# Nanobody swaps against a YokE-like PH domain

This site on a YokE-like PH domain-containing protein from Enterococcaceae mixes hydrophobic side chains with charged groups and exposed backbone. A binder has to cover the greasy parts while replacing the hydrogen bonds that the polar parts would otherwise make with water.

Target: MNEKQLRNKIKNEVGVDLFTGLLKTVAPNISENDYIVSAFDCQHNTTKGSDLALVVATDTKILIATDRFFKKNDLQIINKSQITDMYTADSLFKKHLIIRTNNRTFKIVKIKQNKQLANLISAF

Starting nanobody (VHH): QVQLQESGGGLVQAGGSLRLSCVASGRTSSLNAMVWFRQAPGKERKFVAAINERLTRYAESVKGRFTISRDNAKNTVHLQMNSLKPEDTAVYYCHSYSSSDREHYWGKGTQVTVSS

Folding the sequences together gives this model.
Amino acid sequence: MNEKQLRNKIKNEVGVDLFTGLLKTVAPNISENDYIVSAFDCQHNTTKGSDLALVVATDTKILIATDRFFKKNDLQIINKSQITDMYTADSLFKKHLIIRTNNRTFKIVKIKQNKQLANLISAF
Amino acid sequence: QVQLQESGGGLVQAGGSLRLSCVASGRTSSLNAMVWFRQAPGKERKFVAAINERLTRYAESVKGRFTISRDNAKNTVHLQMNSLKPEDTAVYYCHSYSSSDREHYWGKGTQVTVSS
């Protein structure tokens, strides 16, 4: 689907109105038959720093789109079966979501829609 | 519709143990993970532990001290809390998502108070 269709689908299915340009990166990987269980603005923390990001989760997969300065946006797709652990670390500074797969760990920080984090954890 | 009911909360001294239970009733076959959250006064709800058919998961702050388990015959999830600390004081909530209902269900919560 396109960016506008995805924004409306997220608003209708999880009640969040997102305005990030990262919707363009996620939208080609969402079909009308997918069911959105969570979506939120955040940052993706890597060894190179922390970049603006969008998490969109369906009942079967998690999509992490990351804004890359002067580069094409990055998209990571994590199928439900690939997840070996998923948890939060709450500190004085931030809520951190950790997603582990067999060969990679994703660190998501500065999550803006806190209810959507709980929705994500409960769906997986 | 699904209803979730927590029990087993109470007052305990630091270093003690409590066992929480969450009983699910109604159309429970469509429930995904069963999840424990907790909320301290003036704070947001925080993830504690979750169980689904494949995995048990724990917040870093409770790993090694808390154990989540499931009794499918009774539609019940337990949270065994050992080596309790004053910072574990919170209302503990049971939560689940139903894919068929497209709904999130919360229990009413059970108070856990850990005195020093």

Every structure and effect described here is computed, not measured. Numbering runs sequentially along each chain, without an antibody scheme. Swaps are always in the binder, and each candidate is built from and compared with the incumbent, the best design so far.

## Arg57Trp

Arg57Trp is predicted to weaken binding greatly. In CDR2, Arg57 lies against target Asp85 and Met86 and hydrogen-bonds to the backbone of Ile121 and Phe124. The candidate cannot be placed reliably, perhaps because a rigid indole cannot reproduce arginine's reach and bonding.

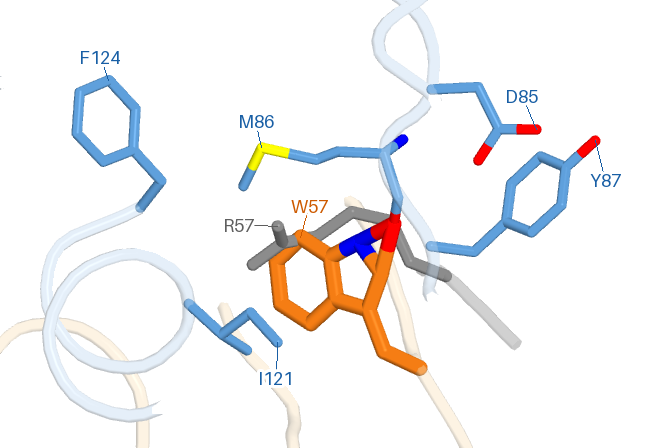
Arg57Trp near target Asp85, Met86, Ile121 and Phe124, with the old side chain gray, the new one orange and the target's residues blue. Each close-up shows one of several predicted models, with close polar atoms joined by dashes; the description keeps to bonds found in a majority of the models.

## Arg102Asn

For Arg102Asn, the computed consequence is a large loss. Arg102 in CDR3 rests on target Tyr35, and shorter, neutral asparagine may not reach that ring. No dependable complex emerges to confirm this.

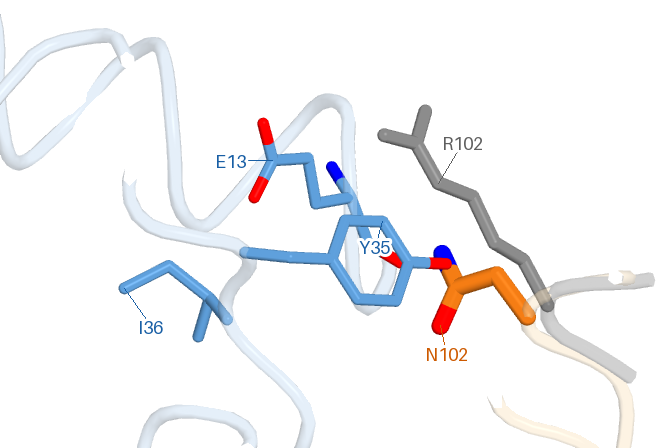
Arg102Asn overlaid on the earlier pose, near target Glu13, Tyr35 and Ile36.

## Arg57Tyr, Tyr97Gly, Arg102Ile

Swapped into the incumbent, Arg57Tyr, Tyr97Gly and Arg102Ile severely impair predicted binding. Besides replacing both arginines, they remove the CDR3 ring that covers target Val37, Ser122 and Ala123. Docking is uncertain, and no single swap can be blamed.

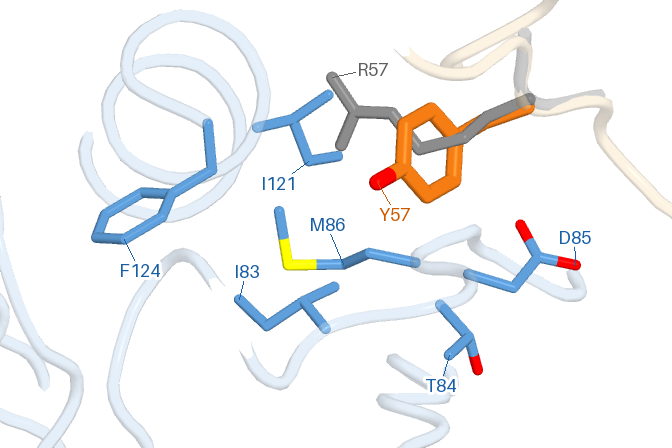
Arg57Tyr overlaid on the earlier pose, near target Asp85, Met86 and Phe124.

## Leu55Asn, Arg57Ala, Ala59Arg

Leu55Asn, Arg57Ala and Ala59Arg make for a much worse predicted binder, with no settled placement. These CDR2 swaps turn the leucine against target Thr84 polar, truncate Arg57 and add bulk where alanine only grazes target Thr88. The new arginine apparently cannot compensate.

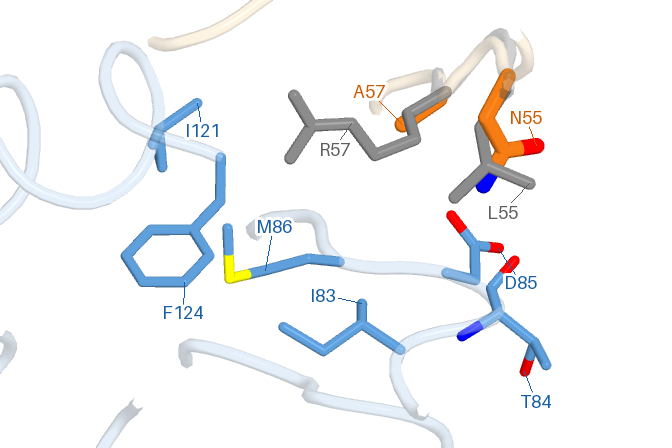
Arg57Ala and Leu55Asn overlaid on the earlier pose, near target Thr84, Asp85 and Met86.

## His104Trp

The His104Trp form is predicted to perform far worse than the incumbent. His104 in CDR3 sits against Asn119 on a target helix. The larger ring may crowd that helix, though the model is too uncertain to show it.

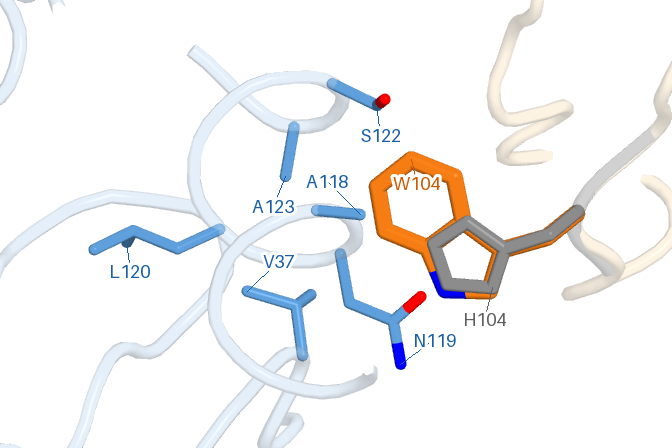
His104Trp overlaid on the earlier pose, near target Ala118, Asn119 and Ser122.

## Arg54Leu, His95Gln, Tyr97Thr

Arg54Leu, His95Gln and Tyr97Thr together weaken modelled binding sharply, leaving the orientation unresolved. Leucine's side chain cannot make the hydrogen bonds from Arg54 in CDR2 to the target backbone at Lys80 and Ile83. In CDR3, the histidine bonded to target Ser122 and the ring at 97 also go.

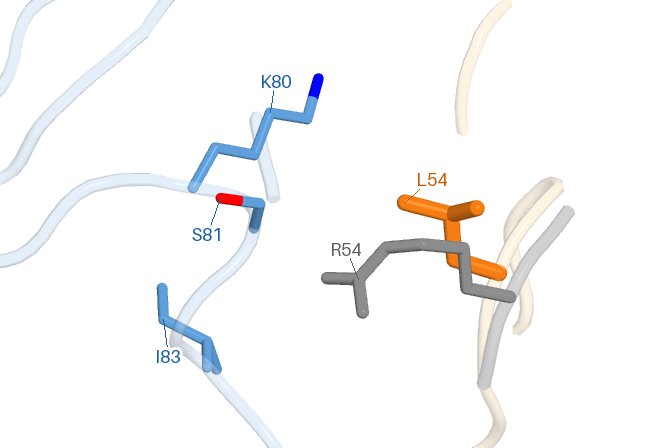
Arg54Leu overlaid on the earlier pose, near target Lys80, Ser81 and Ile83.

## Ala33Pro, Asn52Thr, Arg57Tyr

With Ala33Pro, Asn52Thr and Arg57Tyr, the expected consequence is a heavy loss. Asn52 in CDR2 and Arg57 both bond to the backbone of target Phe124, which Ala33 in CDR1 only brushes. Changing all three may unsettle this corner, but no trustworthy geometry results.

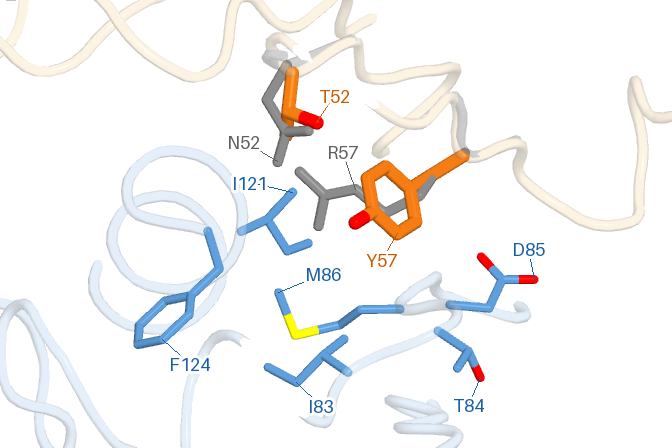
Arg57Tyr and Asn52Thr overlaid on the earlier pose, near target Met86, Ile121 and Phe124.

## Asn52Tyr, Arg54Gly, Tyr58Pro

Introduced into the incumbent, Asn52Tyr, Arg54Gly and Tyr58Pro badly impair computed binding, and placement is unreliable. The first two replace side chains that bond to target backbone. Tyr58 has little contact with target Tyr87, but proline there could distort CDR2.

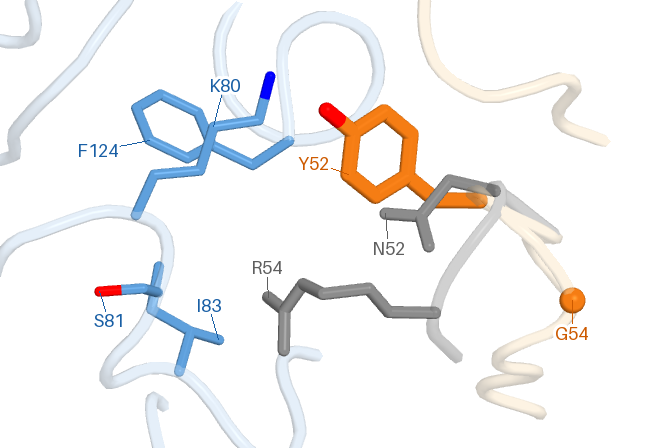
Arg54Gly and Asn52Tyr overlaid on the earlier pose, near target Lys80, Ile83 and Phe124.

## Asn32Val, Leu55Tyr, His95Tyr

Asn32Val, Leu55Tyr and His95Tyr make for a far poorer binder in the prediction. Valine gives up the CDR1 asparagine's hydrogen bond to the backbone of target Ala123, while the tyrosines add bulk by target Thr84 and Ser122. With no credible complex, the cause stays open.

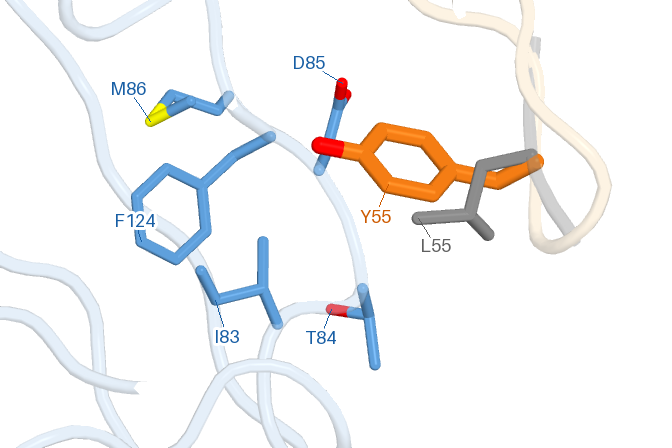
Leu55Tyr overlaid on the earlier pose, near target Ile83, Thr84 and Asp85.

## Arg54Gln, Leu55Thr, Ala59Leu

The form carrying Arg54Gln, Leu55Thr and Ala59Leu is expected to perform much worse than the incumbent, and finds no definite position. Glutamine may fall short of the target backbone at Lys80 and Ile83. Threonine offers target Thr84 less hydrocarbon, and leucine could crowd Thr88.

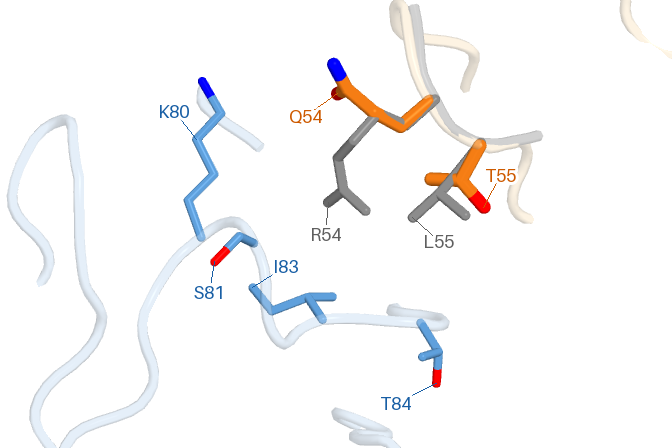
Arg54Gln and Leu55Thr overlaid on the earlier pose, near target Lys80, Ile83 and Thr84.

## Asn32Val, Arg57Tyr, Tyr97Phe

Asn32Val, Arg57Tyr and Tyr97Phe together strengthen predicted binding, and this candidate becomes the incumbent. Val32 trades a hydrogen bond for nonpolar contact with target Ala123. Phe97 keeps the old ring's partners and also touches target Tyr35. Both changes plausibly suit a largely hydrophobic patch.

Tyr57 retains target Asp85 and Met86 and both touches and bonds to Phe124, but loses the bond to Ile121. In the framework, binder Glu44 loses its salt bridge to target Lys95, and binder Phe47 leaves target Tyr87. Since Asn32Val and Arg57Tyr also appear in poorer candidates, the accompanying swaps evidently matter.

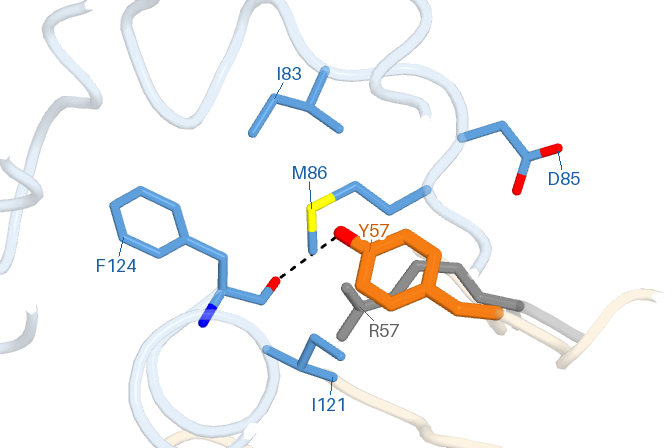
Arg57Tyr near target Asp85, Met86, Ile121 and Phe124.

## Ala33Ser

For Ala33Ser, the computed consequence is little or no difference, so alanine stays. Where alanine only skims target Ser122, serine hydrogen-bonds to its backbone. That bond may merely repay the cost of taking a hydroxyl out of water.

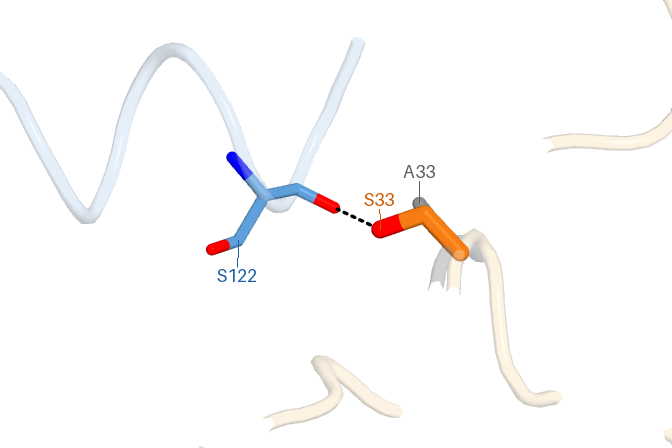
Ala33Ser beside target Ser122.

## Tyr57Arg

Swapped into the incumbent, Tyr57Arg boosts predicted binding and is carried forward. Arginine gives up the ring's packing against target Phe124 but again bonds to the backbone of both Ile121 and Phe124, and its charge probably suits nearby Asp85. Binder Phe47 returns to target Tyr87, and binder His104 gains a hydrogen bond to target Ser122. The earlier gain therefore appears to come from Val32, Phe97 or both, despite Tyr57.

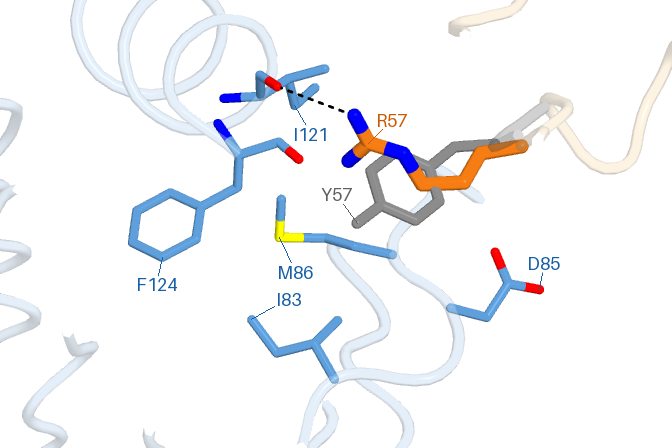
Tyr57Arg near target Asp85, Met86, Ile121 and Phe124.

## Arg57Ala

Arg57Ala makes for a much worse modelled binder. Alanine loses the backbone hydrogen bonds and target Asp85, keeping only a faint touch on Met86. The contacts just gained by binder Phe47 and His104 vanish, and a new one between binder Lys46 and target Lys95 does not make up for them. Arg57 seems to steady the wider interface.

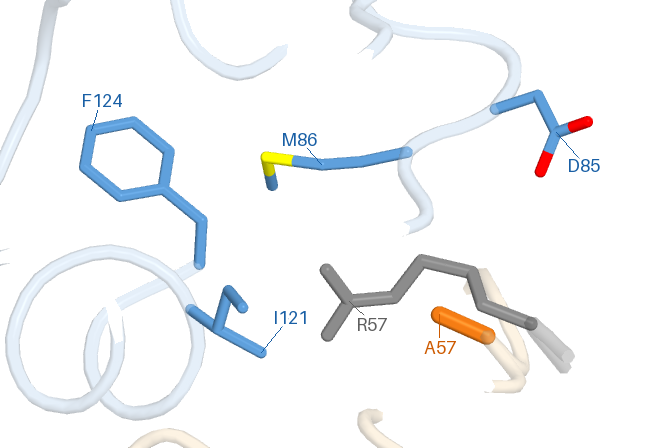
Arg57Ala near target Asp85, Met86, Ile121 and Phe124.

## Arg54Gly, Arg57Ser, Tyr58Phe

The Arg54Gly, Arg57Ser and Tyr58Phe form is predicted to fall far below the incumbent, with no reliable docking. Removing both arginines that bond to target backbone is a likelier cause than dropping a hydroxyl near target Tyr87, though the swaps are not separated.

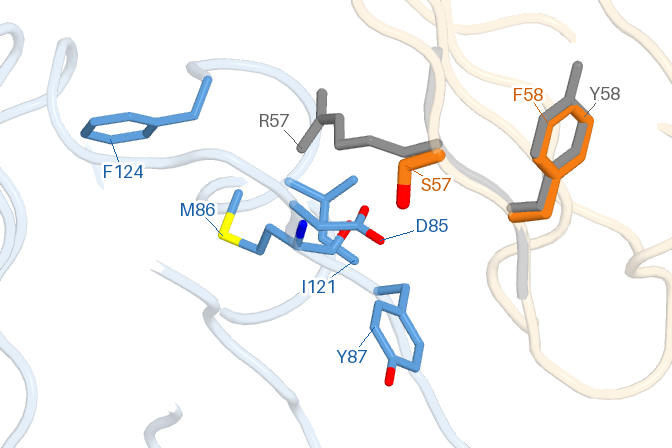
Arg57Ser and Tyr58Phe overlaid on the earlier pose, near target Asp85, Met86 and Tyr87.

## Phe97His

Phe97His weakens computed binding drastically. Phenylalanine covers target Val37, Ser122 and Ala123, and a smaller, more polar ring probably suits that patch poorly. The new contacts cannot be determined.

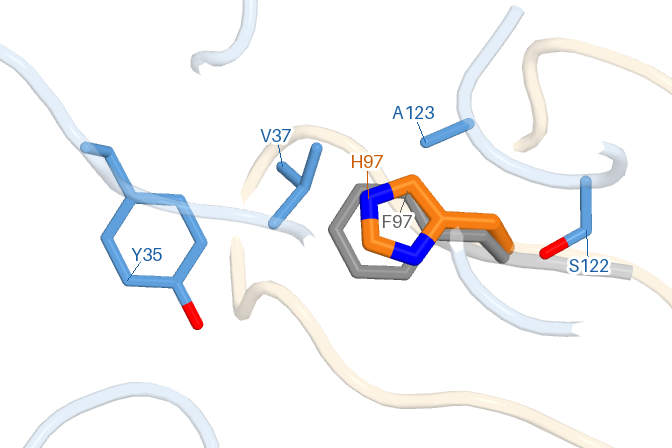
Phe97His overlaid on the earlier pose, near target Val37, Ser122 and Ala123.

## Arg54Lys, Tyr58Gln, Phe97Trp

For Arg54Lys, Tyr58Gln and Phe97Trp, the predicted consequence is a large loss. Lys54 holds no lasting contact, suggesting that charge alone cannot replace arginine's bonds to target Lys80 and Ile83. Gln58 stays marginal to target Tyr87, while Trp97 keeps phenylalanine's partners and adds target Tyr35. Binder Arg57 and His104 lose their bonds to target Ile121 and Ser122, respectively, though which swap causes this is unclear.

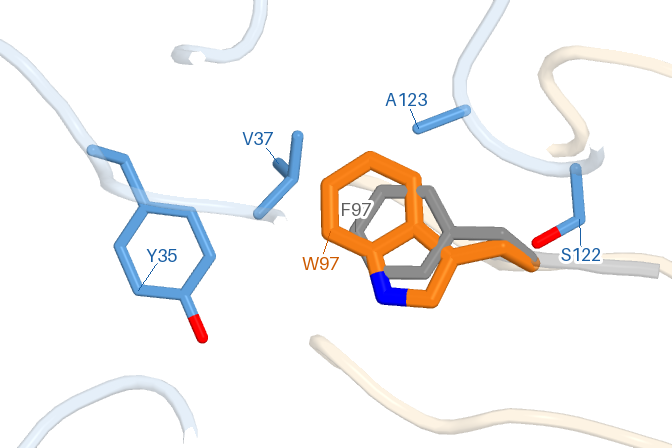
Phe97Trp near target Tyr35, Val37, Ser122 and Ala123.

## Leu55Asp, Arg102Lys, His104Pro

Placed in the incumbent, Leu55Asp, Arg102Lys and His104Pro strongly impair expected binding, and the arrangement is indeterminate. Aspartate replaces the leucine on target Thr84, possibly repelling Asp85. Lysine lacks arginine's flat face for target Tyr35, and proline cannot make histidine's bonds to target Asn119 and Ser122.

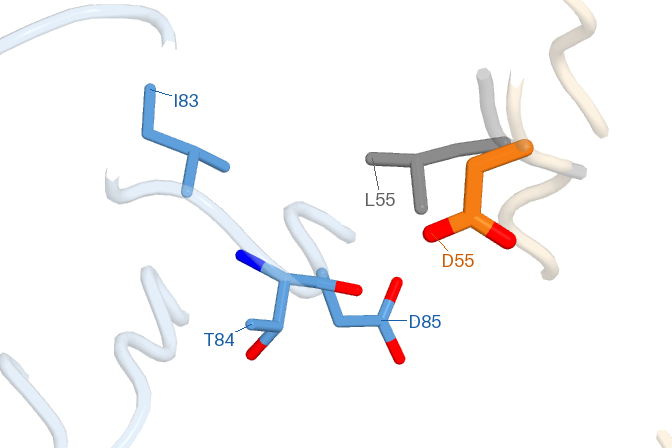
Leu55Asp overlaid on the earlier pose, near target Ile83, Thr84 and Asp85.

## The resulting design

The best design overall is the Tyr57Arg candidate, which differs from the start only by Asn32Val and Tyr97Phe. Its predicted binding is far better than the start's, and its interface is modelled with moderate confidence.

Final sequence: QVQLQESGGGLVQAGGSLRLSCVASGRTSSLVAMVWFRQAPGKERKFVAAINERLTRYAESVKGRFTISRDNAKNTVHLQMNSLKPEDTAVYYCHSFSSSDREHYWGKGTQVTVSS

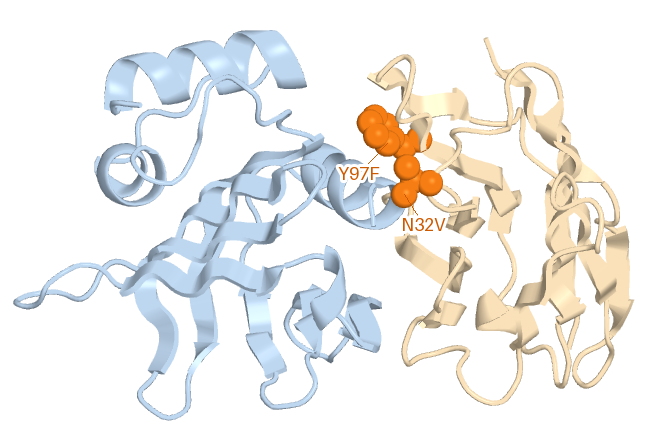
The whole final complex, with the target pale blue, the binder pale orange and the side chains that differ from the start as orange spheres.

## What this target wants

The predictions favor arginine at binder position 57, lying along target Asp85 and Met86 and bonding to the backbone of Ile121 and Phe124. They also favor the nonpolar pair Val32 and Phe97 around target Ala123, although their separate contributions are unknown.

Single swaps support keeping binder Arg102 against target Tyr35 and His104 against target Asn119. Polar Asn52, Arg54 and His95 and hydrophobic Leu55 also look worth keeping, but are changed only in combinations. The framework, never varied, supplies hydrophobic contact through binder Phe37 and Phe47, and salt bridges from binder Lys46 and Lys63 to target Asp90 and Asp85.

The predictions argue against shortening Arg57 or Arg102, a ring at 57, histidine at 97 and tryptophan at 104. An extra hydrogen bond, as from Ser33, need not improve predicted binding.